Minibinder variants against a RatA family toxin

Target, a type II toxin-antitoxin system RatA family toxin from Pseudomonadota: MHRHAETRSLPYSPKQMFDLVADIGRYPEFLPWCLAARVTGRENGVLLADVVVGKGLFRETFHSRVTLSGGGAWDSAGAMEGEGEGAEAKAGEDKDRAPPRIDVEYIRGPMREMANHWVFHPVDSGTEIDFLVEFNFHSRVLDALIGTVFDHVVTHMVDAFETRADVLYGAGAEAD

Starting minibinder, 75 residues: GKEEEKRIIELFKMVDDKVLGDPDVEVTFDENGNPHASEDIPEFKEYLELWEKHLPEDFKIFKTFFQIFFAEENP

Predicted structure:
Amino acid sequence: MHRHAETRSLPYSPKQMFDLVADIGRYPEFLPWCLAARVTGRENGVLLADVVVGKGLFRETFHSRVTLSGGGAWDSAGAMEGEGEGAEAKAGEDKDRAPPRIDVEYIRGPMREMANHWVFHPVDSGTEIDFLVEFNFHSRVLDALIGTVFDHVVTHMVDAFETRADVLYGAGAEAD
Amino acid sequence: GKEEEKRIIELFKMVDDKVLGDPDVEVTFDENGNPHASEDIPEFKEYLELWEKHLPEDFKIFKTFFQIFFAEENP
């Protein structure tokens, strides 16, 4: 089992970063190895997504289930938490106060198994993002040789999300 | 078999040094996605032949990710 884990600190809100990562259909705009990305289903905070990665004629498709959770209290900003019969909300439901997170389960693709997790921790200066991906391949040869190459691609993916955040939310937008 | 798989892994170390680690060696990809070195490197030829002959499905996956990696090194 290969693992790639890192933590990044960014000056953007947890909601900004969560929304950026959750907007899977936009991935081809800023991930140069991403040829296509589509949300093919959506229900109750769960997305089904197909992401095509590759270059030219050589491509692999990842089919995933994406669970969007946490951050409920600040998504419900006052209007819902202060209103009426939220007895179940007032019953100490801790799930609504958990940091926003995105959990990707692998359905089908080039790998034997894969899982990906994003956790967006609020901090005074913005967000601290915990990123984790775990994977292996069916073939031992492929698994022995591709792990470092895949880690490099994943690192560049995380860098690309950071760069995209700067474009969307960067200091120029906040300088007003 | 396992013998061929071991040989592929051994050859990769030599390919890494002689092809990927040598800035004077260029790699291009043909219409079938097969990589070609700018120099005649027998270890690279054997490496590619073993992949194609013994692990063609896995070679397709490897070629896809290798091309992504190669593009990141040469943007």

The target site combines a largely hydrophobic helical surface, from V141 to M157, with strand residues such as F58 and E60 and loop residues such as W33 and P110. Binder helices 1 and 2 meet it around V141 and L145, while helix 3 spans the helical surface and the strands. All structures and effects on binding are computed, not measured.

The starting design is the first reference, and each variant builds on the current one. Changing F to I at position 62 is predicted to diminish binding. Binder F62, in helix 3, rests against target L142 and I146. The variant cannot be placed reliably, but isoleucine may be too small to replace the ring.

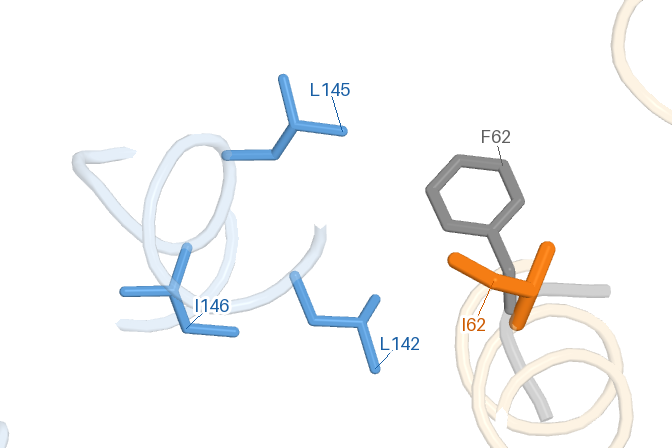
F to I at position 62 beside target L142, L145 and I146, with the old side chain gray, the new one orange and target residues blue. Each close-up shows one of several predicted models, with close polar atoms joined by dashes; the discussion ignores those that don't recur across predictions.

With E to D at position 72, predicted binding is about the same. This helix 3 residue stays against target H156 but loses its hydrogen bond to it, suggesting that the bond contributes little. The substitution is not kept.

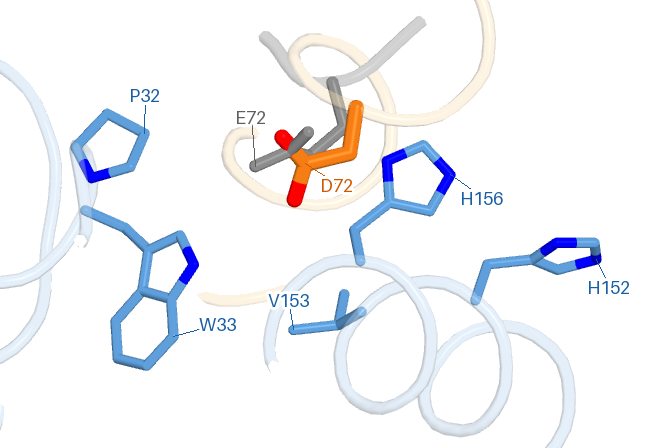
E to D at position 72, near target W33, V153 and H156.

Pairing I to S at position 9 with E to Q at position 31 is predicted to diminish binding. Binder I9, in helix 1, contacts target V141, A144 and L145, whereas binder loop residue E31 only grazes the target. No dependable pose emerges. A small polar serine probably covers this patch poorly, though the substitutions are not separated.

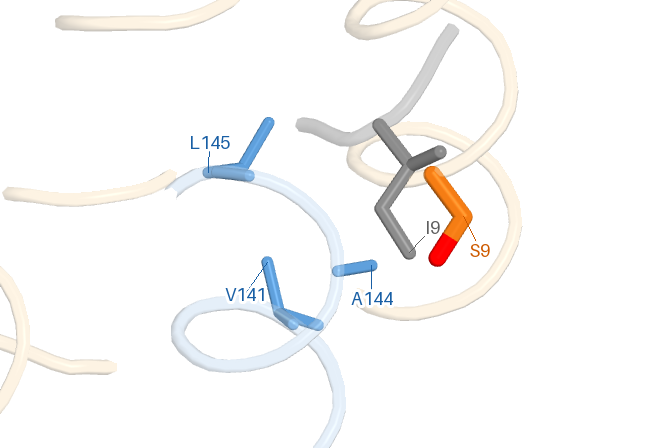
I to S at position 9, with target V141, A144 and L145.

T to Q at position 64 is expected to diminish binding. In helix 3, the threonine lies against target F58, R59 and E60. The variant's placement is uncertain, so a poor fit for the long, flexible glutamine is only an inference.

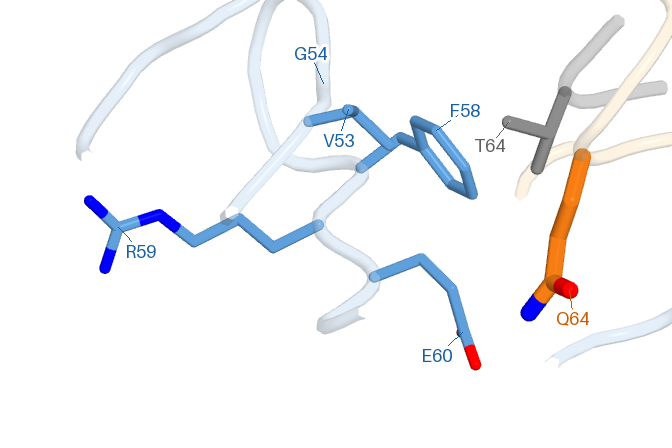
T to Q at position 64, facing target F58, R59 and E60.

L to P at position 55 leaves predicted binding essentially unchanged. This binder loop position gives up target V141, but neighbouring H54 picks it up, perhaps compensating. Binder D58 also loses its hydrogen bond to target S139. The reference stands.

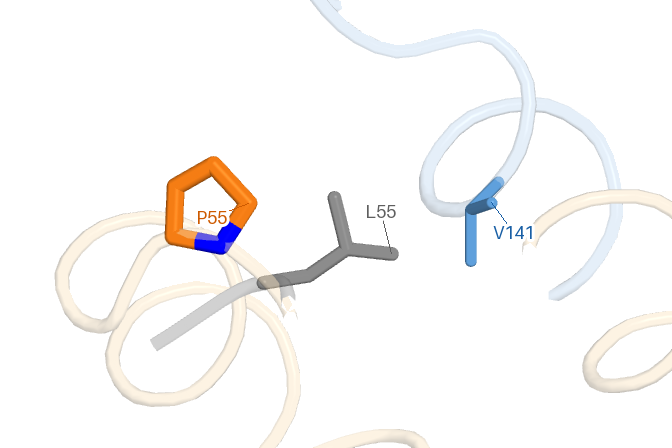
L to P at position 55, beside target V141.

Substituting I to W at position 9 is predicted to diminish binding. No trustworthy pose is available, but tryptophan may be too bulky for the place isoleucine occupies against target V141, A144 and L145.

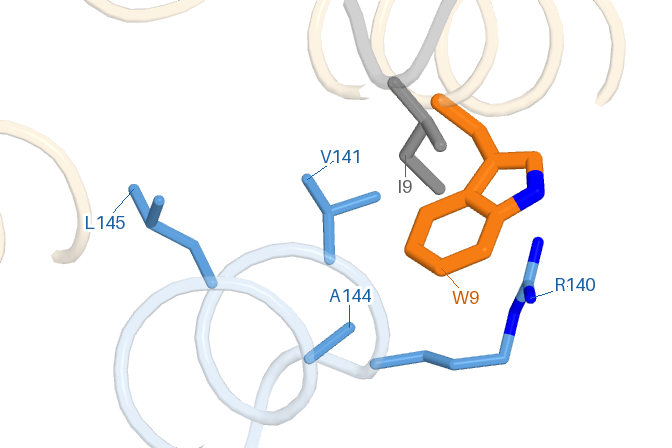
I to W at position 9, near target R140, V141, A144 and L145.

N to D at position 32 makes little difference to predicted binding and is not retained. Either side chain in this binder loop only brushes target F58. The salt bridge from binder K60 to target E60 disappears at no apparent cost.

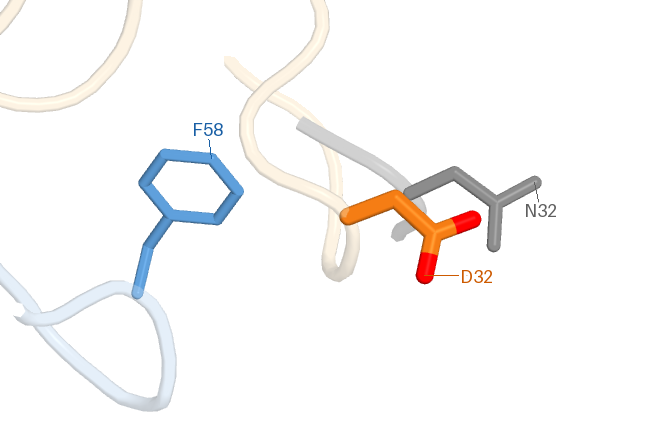
N to D at position 32, with target F58.

Together, D to K at position 16 and W to F at position 51 are predicted to boost binding greatly, giving a new reference. In helix 2, the smaller ring keeps target V141 and L145 and releases L142. Position 16, in helix 1, has no stable contact before or after, but nearby binder L20 now reaches target V149. Binder K60 loses its salt bridge. The smaller ring may let the helices settle differently, or the charge reversal may help; the contacts do not explain so large a gain.

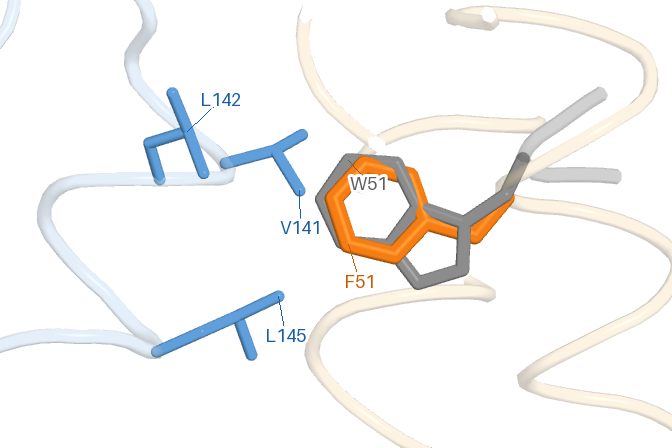
W to F at position 51, against target V141, L142 and L145.

E to I at position 72 with E to L at position 73 is predicted to boost binding, and both are carried forward. Binder I72 trades the glutamate's hydrogen bonds to target H156 for packing against W33, V153, H156 and M157. Binder L73 meets target H152, V153 and H156, where glutamate had no lasting contact. The end of helix 3 probably benefits from covering this largely nonpolar surface with aliphatic side chains.

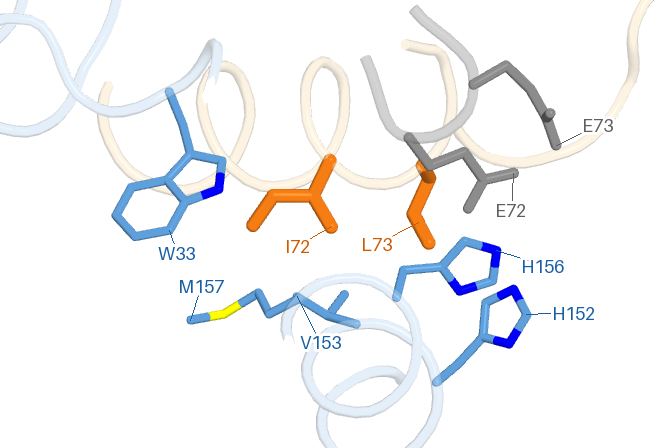
E to I at position 72 and E to L at position 73, among target W33, H152, V153, H156 and M157.

On this reference, I to W at position 9 is predicted to diminish binding sharply. Tryptophan keeps target A144 but loses L145, and binder K13 and K16 lose target T148 and V149, respectively. The large ring plausibly pushes helix 1 away.

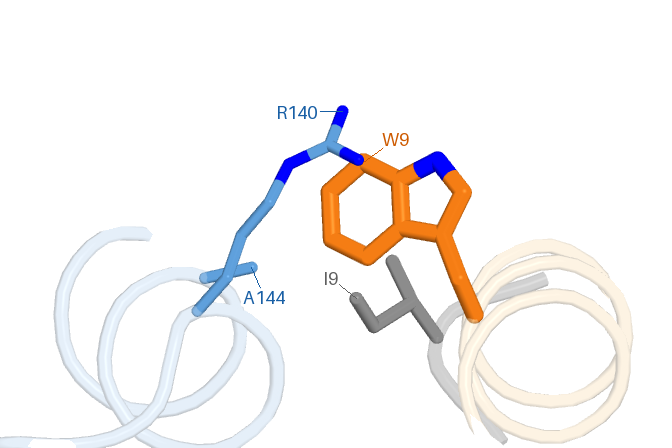
I to W at position 9 near target R140 and A144, with the old binder laid onto the new pose.

Changing Q to F at position 67 is expected to diminish binding. The helix 3 glutamine touches target F58, and the ring adds V53, G54 and K55. However, binder T64 loses target R59 and binder I68 loses target G54, so the added packing may come at its neighbours' expense.

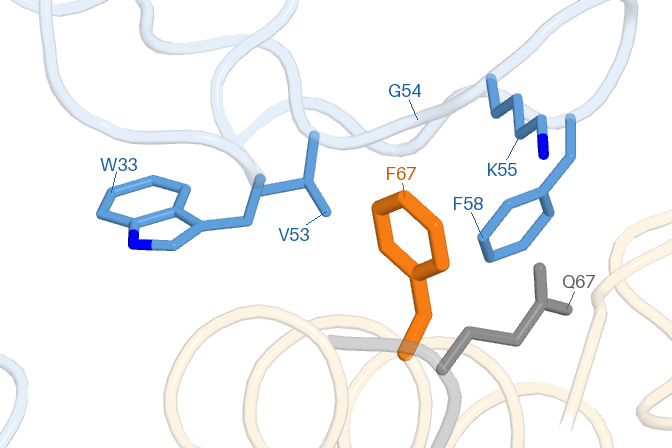
Q to F at position 67, by target V53, G54, K55 and F58.

Combining K to E at position 16 with L to I at position 73 is predicted to diminish binding greatly. Binder K16 lies against target T148 and V149 in the reference, while glutamate keeps only T148. Binder I73 loses the leucine's hold on target H152, V153 and H156. Either the negative charge or the altered branching could be responsible.

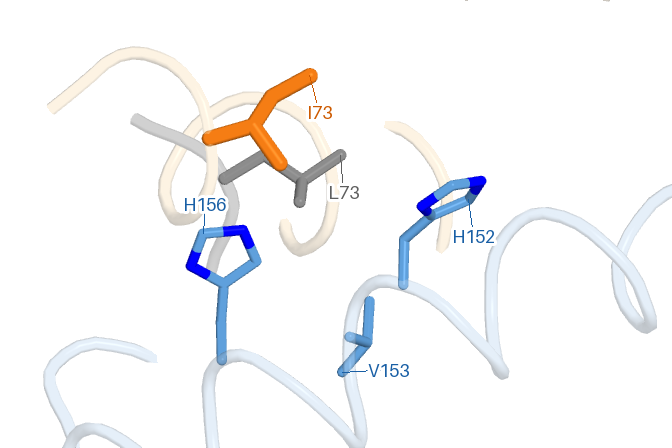
L to I at position 73, with target H152, V153 and H156.

L to F at position 55 alongside L to I at position 73 is predicted to diminish binding. Binder F55 retains target V141, while binder I73 keeps target H152 and V153 but misses H156. Both isoleucine variants thus hint that leucine has the better reach, although neither isolates it.

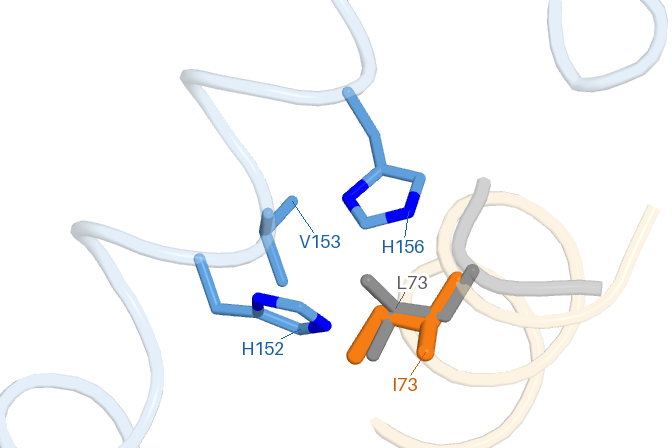
L to I at position 73, alongside target H152, V153 and H156.

F to Y at position 65 plus L to S at position 73 is expected to diminish binding. Binder F65, in helix 3, sits among target F62, P110, M111 and F137; tyrosine keeps only P110 and M111. Serine merely skims target H152. Both substitutions bring a hydroxyl to places that seem to prefer nonpolar groups.

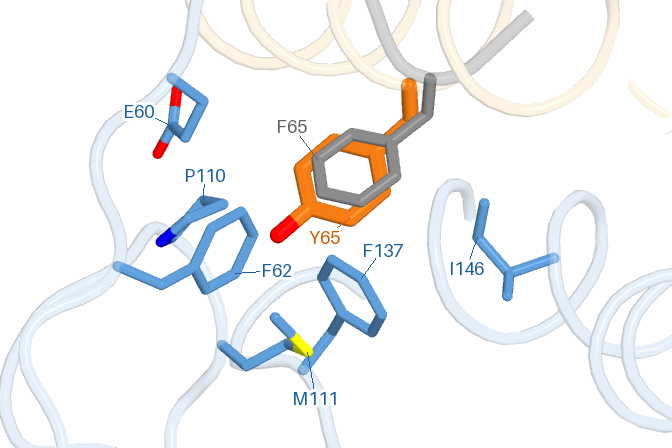
F to Y at position 65, among target F62, P110, M111 and F137.

The variant with T to Y at position 64 and I to W at position 68 is predicted to diminish binding. In helix 3, the tyrosine exchanges target R59 for F58 and P110, and the tryptophan leaves target W33 and G54 for F58, F62, M111 and M114. Binder F65 loses target F62 and binder I72 loses target H156, suggesting that the rings disturb existing packing.

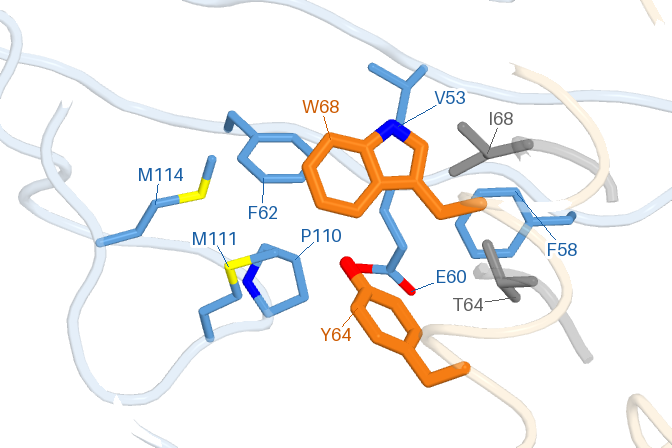
T to Y at position 64 and I to W at position 68, near target F58, E60, F62, P110 and M111.

G to F at position 21 is predicted to boost binding, and this variant becomes the reference. Glycine has no steady partner, whereas the ring extends from helix 1 to target H152. The added packing probably helps, though helix 3 contacts also shift and binder E5 loses a salt bridge to target R140.

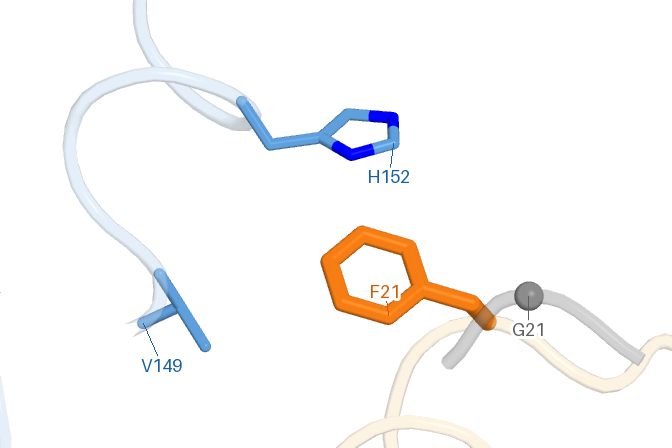
G to F at position 21, beside target V149 and H152.

With Q to R at position 67 and N to H at position 74, predicted binding holds about level, and neither is kept. Binder R67 still lies against target F58. Binder loop position 74 still bonds to target K55 through a backbone hydrogen bond, which may explain its tolerance.

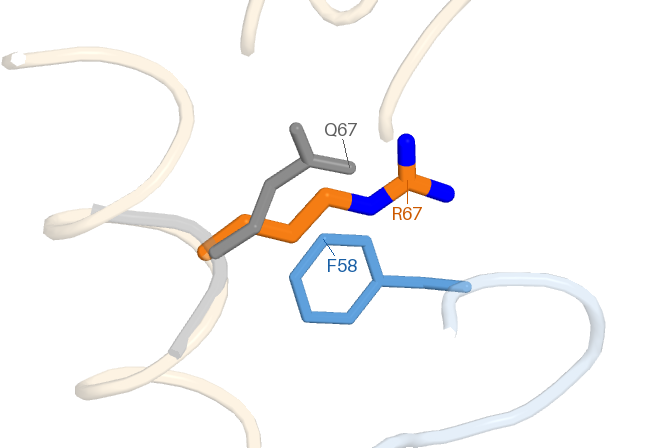
Q to R at position 67, next to target F58.

E to H at position 5 together with L to F at position 73 is predicted to diminish binding strongly. The helix 1 histidine retains target V141, and the phenylalanine adds target H152 to V153 and H156. Yet binder K16 and L20 both lose target V149, so one or both substitutions may displace helix 1.

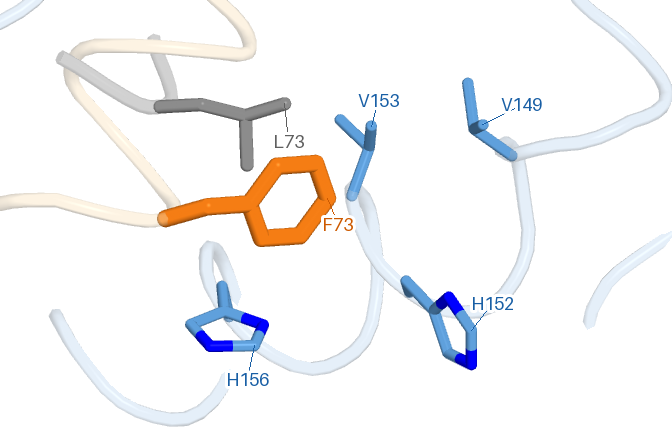
L to F at position 73, with target V149, H152, V153 and H156.

The best design overall carries K16, F21, F51, I72 and L73, which together are predicted to boost binding greatly over the start, with a confidently modelled interface. Its sequence is: GKEEEKRIIELFKMVKDKVLFDPDVEVTFDENGNPHASEDIPEFKEYLELFEKHLPEDFKIFKTFFQIFFAILNP

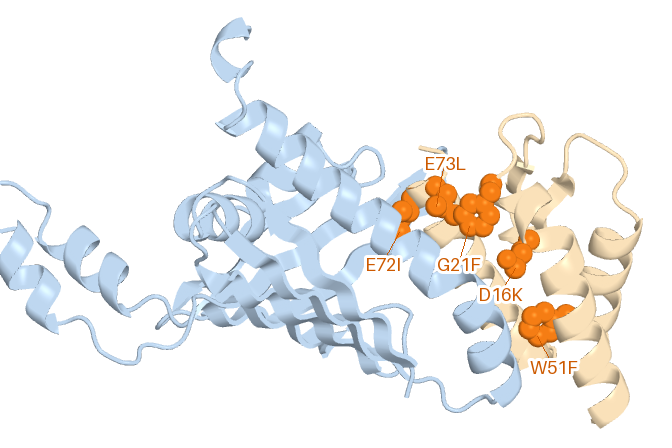
The final complex, with the target pale blue, the binder pale orange and side chains that differ from the start as orange spheres.

The predictions favor a binder that covers the target's helical surface with closely fitted hydrophobic side chains. Binder I9, F12 and F51 gather around target L145, binder K16 and L20 cover target V149, and an aromatic ring at binder position 21 reaches target H152. In helix 3, they favor phenylalanine at positions 62 and 65, compact T64 and I68 against the strands, a polar residue at 67, and aliphatic I72 and L73 around target V153 and H156. Of the retained substitutions, only F21 is assessed alone.

The predictions argue against tryptophan at position 9 and extra aromatic bulk facing the strands, even when it adds contacts. On evidence from paired substitutions, they also disfavor hydroxyl groups at positions 9, 65 and 73, an acid at 16, and isoleucine or phenylalanine in place of binder L73. Individual hydrogen bonds and salt bridges appear to matter less than nonpolar fit.